# Side-chain changes in a minibinder against a Deinococcus helix-turn-helix regulator

A tryptophan projects from a helix of our target, a helix-turn-helix transcriptional regulator from Deinococcus. Its broad indole ring stands out in a site rich in arginines, some on helices and others in the N-terminal tail.

Target sequence: MPRPRKTPLPKEASASRLKFAGQLRAERRRQGLTLEDLAERSGLTWSYISQVERGIRNISIDNQDALARGLGVELRDLL

Starting minibinder, 69 residues: SPEGEELLPDAELEVYVSMLADYVARHGMDPQRAFAHLVDEVDDEEAGAWLAHEQQILRTYDRLVRAAQ

Structure prediction before any mutation:
Amino acid sequence: MPRPRKTPLPKEASASRLKFAGQLRAERRRQGLTLEDLAERSGLTWSYISQVERGIRNISIDNQDALARGLGVELRDLL
Amino acid sequence: SPEGEELLPDAELEVYVSMLADYVARHGMDPQRAFAHLVDEVDDEEAGAWLAHEQQILRTYDRLVRAAQ
């Protein structure tokens, strides 16, 4: 079967966006949480969280805080 | 439409729906949950493609399930 088409990745993500994305994904996975588990805890959608974790979406400080609270960590631990 | 590259061609859509159906069958979970699991498991480029066409894939899956009733 043919491979699905690719969506281009953003090429201008800031270092801070990429750091938060990587730290968020690592901590969520360390806790054994699915995207849907974190979505339920944070009030954000699983698809939004996936996009944040892959570095393709700007994220407001309030949403960063909601994700940190959903993981039970402090926001500074994801920066 | 510029967002999400418009609708997938039927051949590509069938690939996504088949992968989703296989995952649902193997893991016994509902299709929305299976979709999230598949996105979490694939590389960044594939995840982008799944996400860009999420509603098209899920609606097609749901339509095929209903047609089998």

All structures and binding outcomes here are computed, not measured. The starting design has no reliably predicted binding mode. Each variant is made from the best design so far, called the parent, and compared with it. Residues belong to the binder unless marked as the target's.

## A36I/D43P

With A36I/D43P, predicted affinity rises sharply. A defined complex appears, in which Ile36 on helix 2 rests against target Leu35, Glu36 and Trp46, while Pro43 in the following loop grazes target Arg3 and Arg54. Isoleucine offers more nonpolar surface than alanine, and proline may stiffen the loop, but their contributions cannot be separated. This variant becomes the parent.

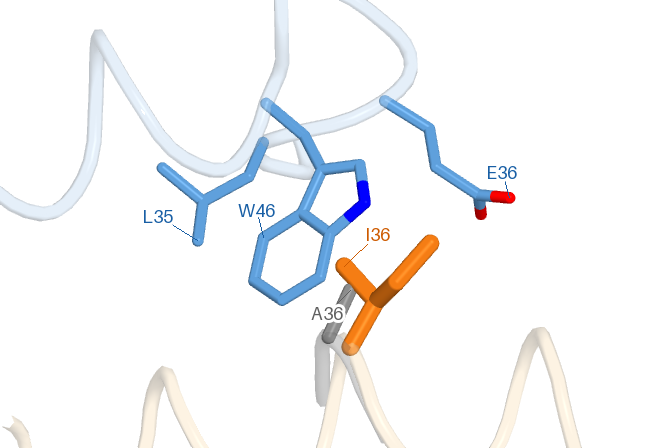
A36I, with the old side chain gray, the new one orange, and target Leu35, Glu36 and Trp46 blue. Only one of the repeated predictions is pictured each time, with dashes for its possible hydrogen bonds; some don't hold up in repeat predictions, and the text doesn't count them.

## M19I/V42L

For M19I/V42L, the modelled result is a large loss of binding. In the parent, Met19 on helix 1 contacts target Pro4, and the loop backbone at Val42 hydrogen-bonds to target Arg54. Both changes preserve hydrophobicity, yet the variant no longer docks convincingly, so shape may matter at either position. Neither is kept.

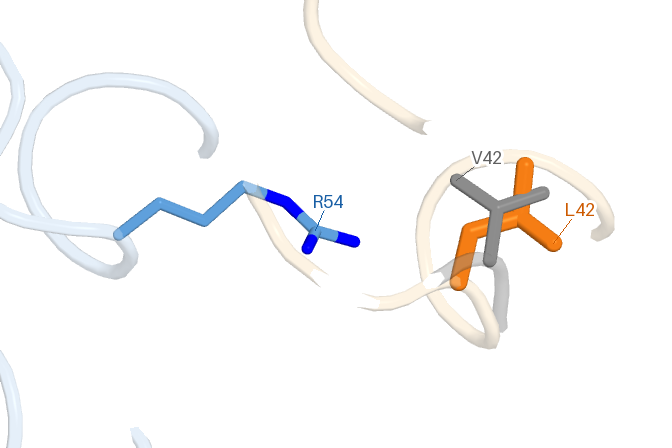
V42L overlaid on the parent's pose, beside target Arg54.

## R33M

Computed against the parent, R33M is strongly negative for binding. Arg33 on helix 2 forms a salt bridge with target Glu36, which neutral methionine cannot do. Losing this charge pair may be why no dependable complex emerges. Arg33 stays.

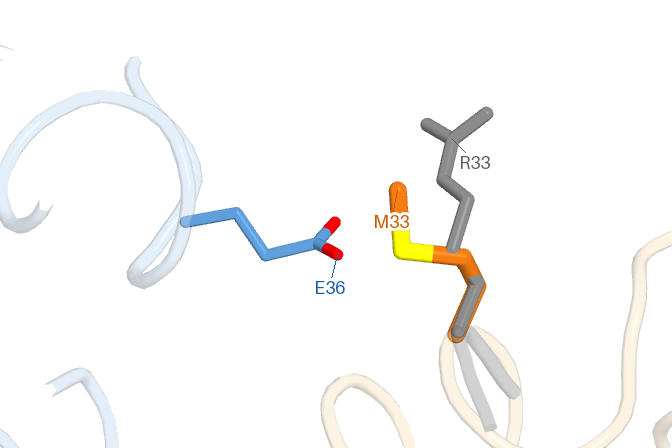
R33M overlaid on the parent's pose, beside target Glu36.

## H37R

Benchmarked against the parent, H37R ranks far lower for predicted binding. His37 on helix 2 only brushes target Thr34, yet with arginine there the binder's placement becomes uncertain. So slight a contact does not explain the loss. The parent stands.

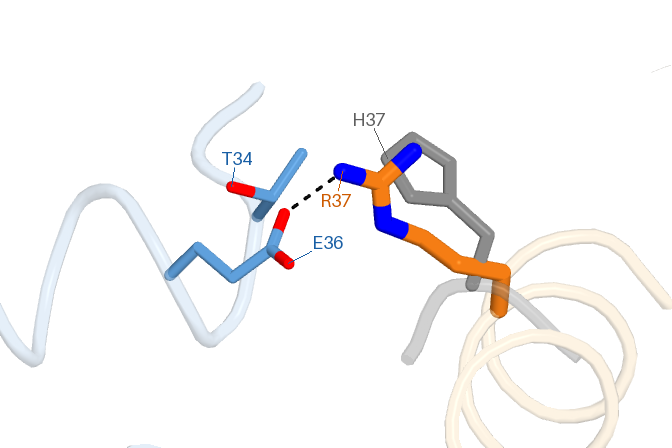
H37R with target Thr34 and Glu36.

## V15R

The computation for V15R gives much weaker binding. Val15 on helix 1 lies against target Pro2 and Pro4, whereas Arg15 finds no lasting partner. Glu12 also loses its salt bridge to target Arg5, and Tyr16 releases target Pro4 and the Arg5 backbone. A long, positive side chain probably suits this basic, proline-rich tail poorly. Val15 is retained.

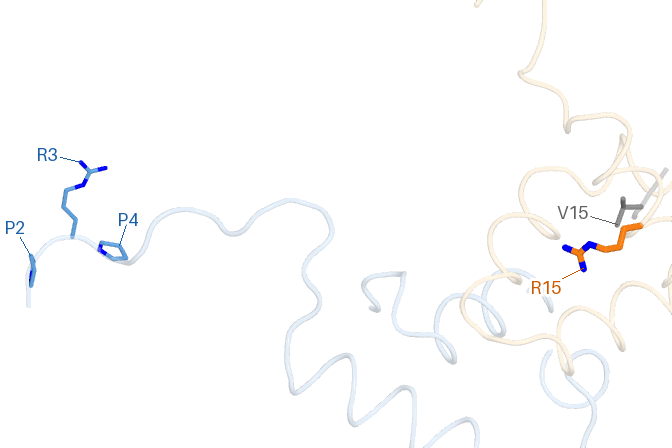
V15R with target Pro2, Arg3 and Pro4.

## P9S/H37R/Y61H

Predicted binding by P9S/H37R/Y61H surpasses the parent's. Arg37 now settles against target Thr34, which histidine only brushed. Loop residue Ser9 grazes target Arg5 as proline did, and position 61 on helix 3 has no stable target contact before or after. Elsewhere, Leu8 gains packing against target Arg5, and Ala11 against target Pro2.

Recall that H37R alone is strongly unfavorable. Its effect apparently depends on the accompanying changes, though their contacts do not show how. All three carry forward.

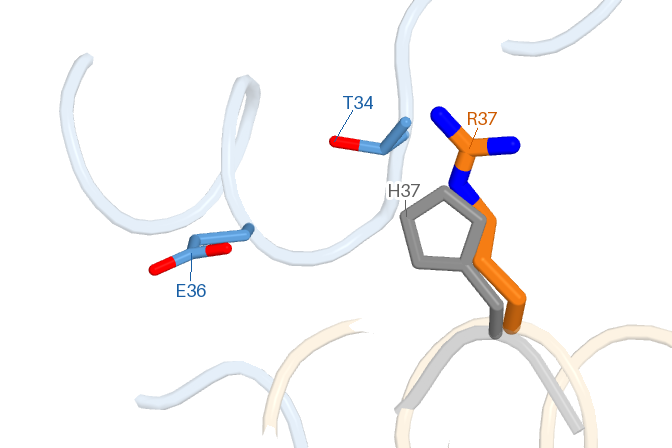
H37R within P9S/H37R/Y61H, with target Thr34 and Glu36.

## E6Y/V15F

With E6Y/V15F, affinity is expected to decrease. Val15 contacts target Met1, Pro2 and Pro4, but Phe15 misses that Pro2. In the opening loop, Tyr6 gives up glutamate's faint contact with target Arg5, and Leu8 loses its packing there too. The bulky ring at 15 may fit the tail less well, though either change could be responsible. Both are dropped.

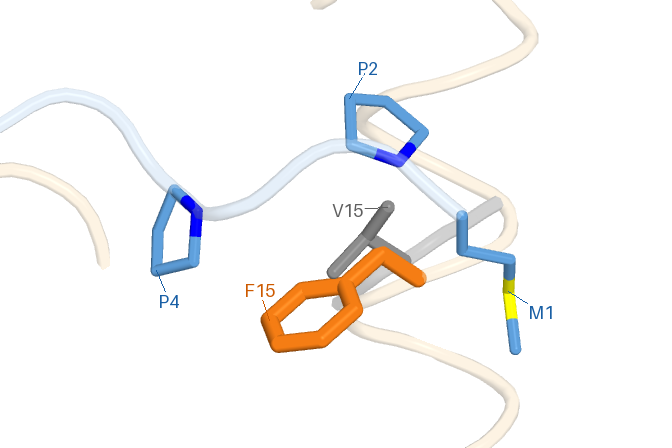
V15F with target Met1, Pro2 and Pro4.

## V42E

For V42E, the modelled result is a gain in binding over the parent. Glu42 keeps the backbone hydrogen bond to target Arg54 and adds a salt bridge to target Arg3.

Other contacts shift. Tyr16 and Met19 now lie against target Arg3, and Glu12 against target Pro4. Meanwhile, Ala11 and Val15 leave target Pro2, and Asp44 loses its salt bridge to target Arg25. The new carboxylate plausibly secures the basic tail well enough to outweigh these losses. This variant becomes the parent.

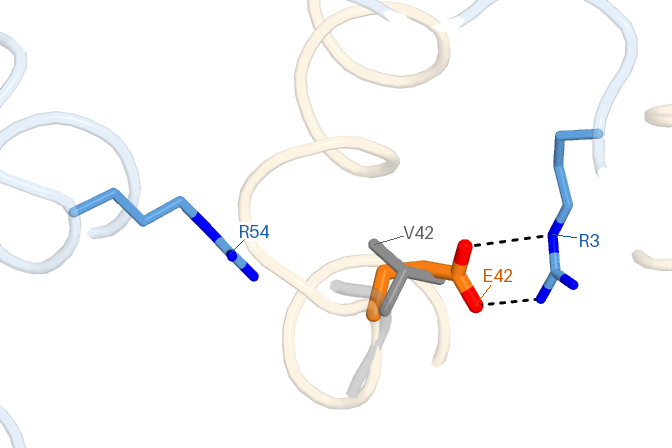
V42E with target Arg3 and Arg54.

## L7D/D44W/G48H

Computed against the parent, L7D/D44W/G48H is strongly negative for binding, leaving no credible docking. Asp44 on helix 3 contacts target Leu9 and pairs with target Arg54, while loop residue Leu7 and helix 3 residue Gly48 skim target Arg5 and Thr7, respectively. Lost charge at 44 and crowding at 44 or 48 are plausible causes, but none is isolated. The parent is unchanged.

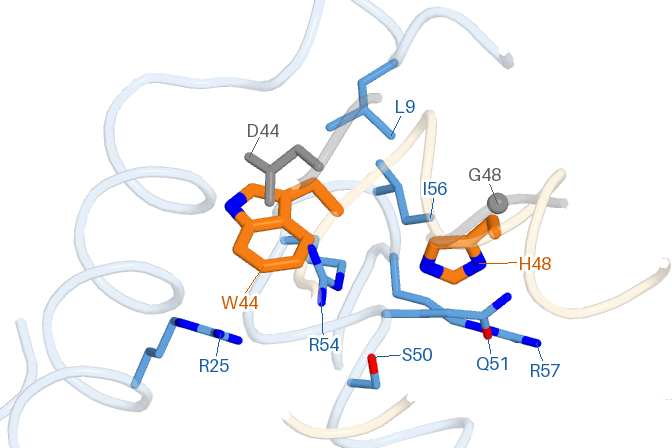
D44W/G48H overlaid on the parent's pose, near target Leu9, Arg25, Gln51 and Arg54.

## E45L/L51E

Set against the parent, E45L/L51E ranks far lower for predicted binding. On helix 3, Glu45 shares a backbone hydrogen bond with target Thr7, and Leu45 loses it. Leu51 lies against target Trp46 and Ser47. Glu51 still meets the tryptophan, adding a hydrogen bond to target Ser50 and a salt bridge to target Arg54.

However, Met19 and Glu42 lose their hold on target Arg3, and Glu12 on target Pro4. The new polar bonds apparently cannot compensate for a loosened tail. Neither change is kept.

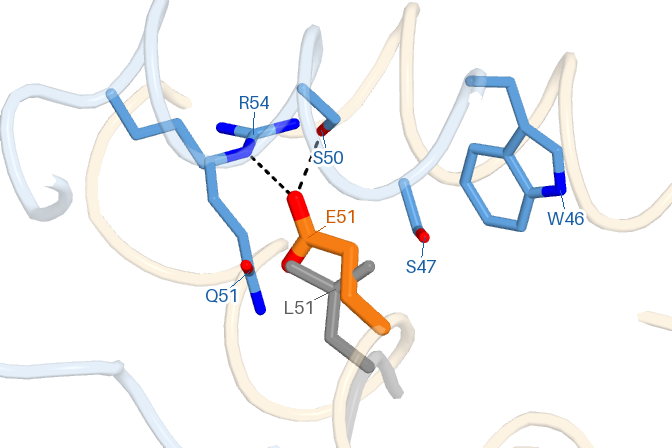
L51E with target Trp46, Ser47, Ser50 and Arg54.

## E54F

The computation for E54F gives much weaker binding. The binder's Glu54, on helix 3, only just reaches target Trp46. Phenylalanine might seem a natural partner for the indole, but no reliable complex forms. The contacts leave this unexplained, and Glu54 stays.

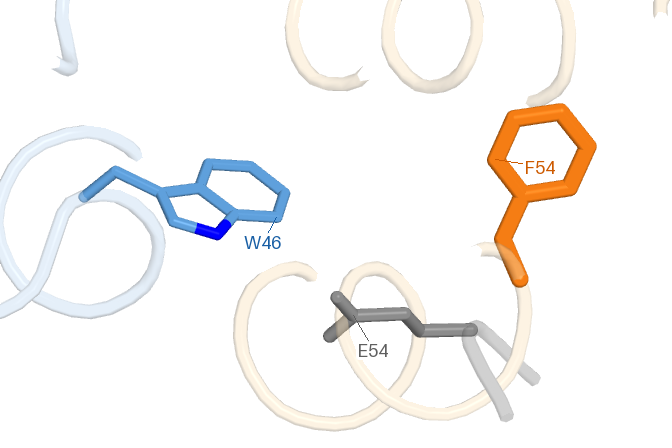
E54F overlaid on the parent's pose, beside target Trp46.

## E45A/A49L

Predicted binding by E45A/A49L trails the parent's. Ala45 preserves the backbone bond to target Thr7. On helix 3, Ala49 contacts target Arg5, and Leu49 reaches target Lys6 as well. Glu46 gains a salt bridge to target Arg3, while Tyr16 loses its packing on that arginine. The larger leucine may nudge the tail out of place. Both changes are dropped.

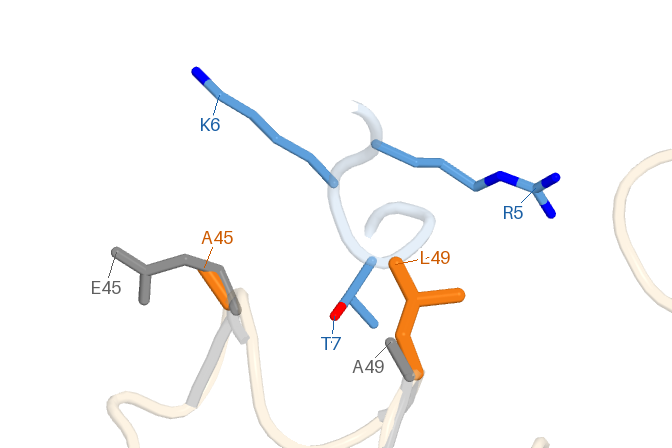
E45A/A49L with target Arg5, Lys6 and Thr7.

## E12G

With E12G, affinity is predicted to fall. Glu12 on helix 1 rests on target Pro4 and forms a salt bridge with target Arg5. Glycine does neither, and the contacts of Val15 with target Pro4 and Tyr16 with target Arg3 also vanish. Glutamate probably helps position the tail, and glycine may also loosen the helix. Glu12 remains.

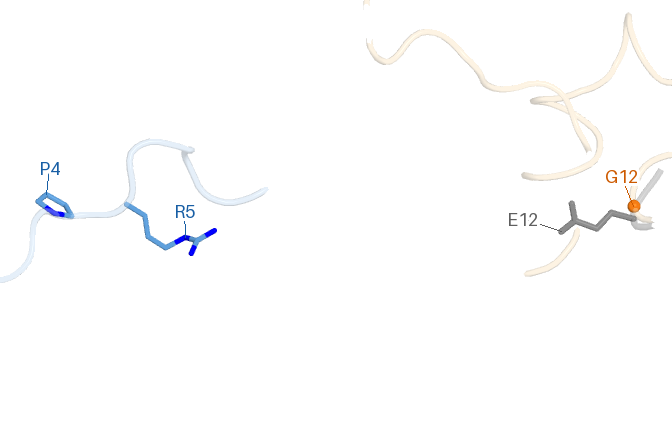
E12G with target Pro4 and Arg5.

## M19Y/R33H/D44E

For M19Y/R33H/D44E, the modelled result is a large loss of binding, with no settled arrangement on the target. In this parent, Met19 lies against target Arg3, Arg33 only grazes target Glu36, and Asp44 engages target Leu9 and Arg54. D44E preserves charge but lengthens the side chain, M19Y adds bulk, and R33H largely removes a charge. Any could contribute, and none is kept.

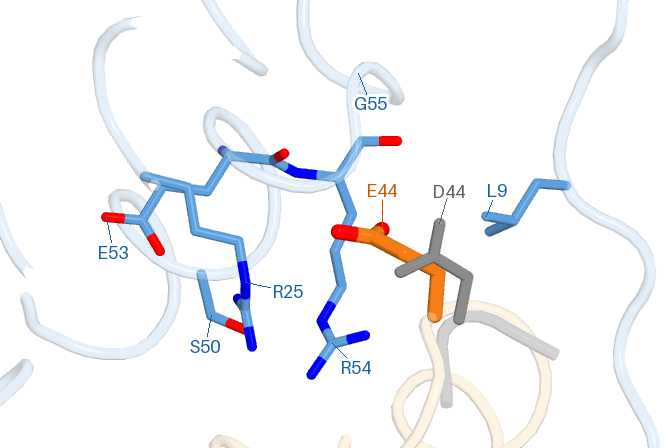
D44E overlaid on the parent's pose, near target Leu9, Arg25, Glu53 and Arg54.

## V39M

Computed against the parent, V39M is strongly negative for binding. On helix 2, both valine and methionine contact target Trp46 and hydrogen-bond through the backbone to target Arg54. Target Arg3 trades packing with Tyr16 for a salt bridge with Glu46, which hardly explains so large a loss. Compact valine may simply fit better beside the indole, and it stays.

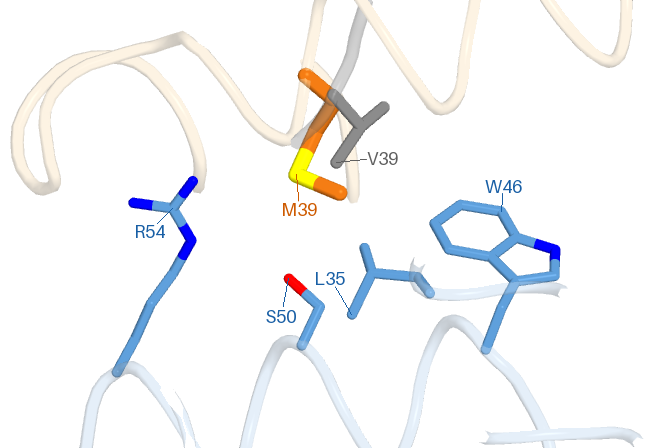
V39M with target Leu35, Trp46, Ser50 and Arg54.

## E45A/E46F

Benchmarked against the parent, E45A/E46F ranks about equally for predicted binding. Ala45 retains the backbone bond to target Thr7 and adds contact with target Lys6. Next along helix 3, Phe46 still lies against target Arg3 but replaces glutamate's salt bridge to target Lys6 with packing. Glu42 gains packing against target Arg3 as Tyr16 loses it.

Nonpolar contact may offset the lost charge pair. Tolerance of Ala45 here also suggests, without proving, that Leu49 is the liability in E45A/A49L. The parent is retained.

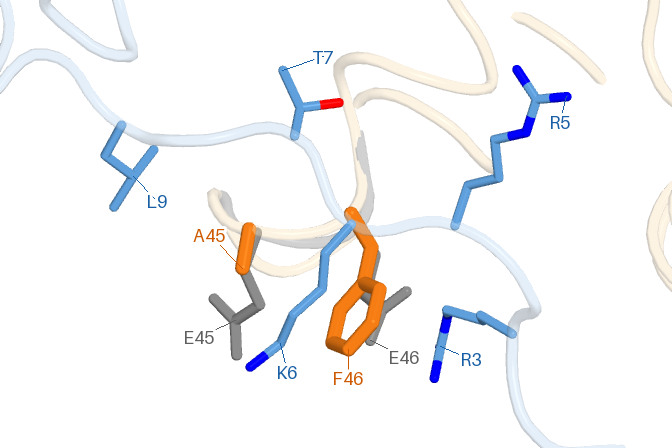
E45A/E46F with target Arg3, Lys6 and Thr7.

## The best design

The overall best is the V42E variant, which carries P9S/A36I/H37R/V42E/D43P/Y61H. Its interface is confidently modelled, and its predicted binding is far better than the starting design's.

Final sequence: SPEGEELLSDAELEVYVSMLADYVARHGMDPQRAFIRLVDEEPDEEAGAWLAHEQQILRTHDRLVRAAQ

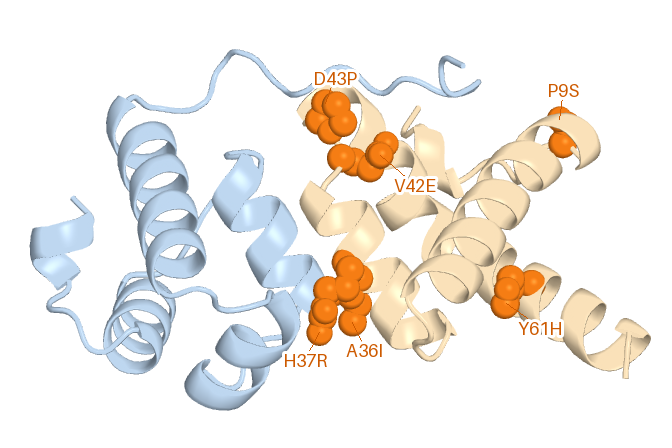
The final complex, with the target pale blue, the binder pale orange, and side chains that differ from the start as orange spheres.

## What this target wants

The predictions favor a hydrophobic patch around target Trp46, built from Phe35, Ile36, Val39 and Leu51. Beside it, they favor acidic side chains: Asp40 faces target Arg25, Arg28 and Arg29, Glu42 pairs with target Arg3, and Asp44 with target Arg54. Phe35 and Asp40 are never varied, so their roles rest on modelled contacts alone.

The favored designs also hold the target's tail, using an acid at 12, compact valine at 15, and packing from Tyr16, Met19 and Ala49. Backbone hydrogen bonds link positions 16 and 45 to target Arg5 and Thr7, and positions 39 and 42 to target Arg54. Alanine at 45 and phenylalanine at 46 are tolerated together.

The single changes to avoid, by these predictions, are E12G, V15R, R33M, V39M and E54F, while Arg37 is favored only alongside Ser9 and His61. Larger residues at 15, 44, 48 and 49, and a charge at 51, are also suspect, though that evidence comes from combined changes.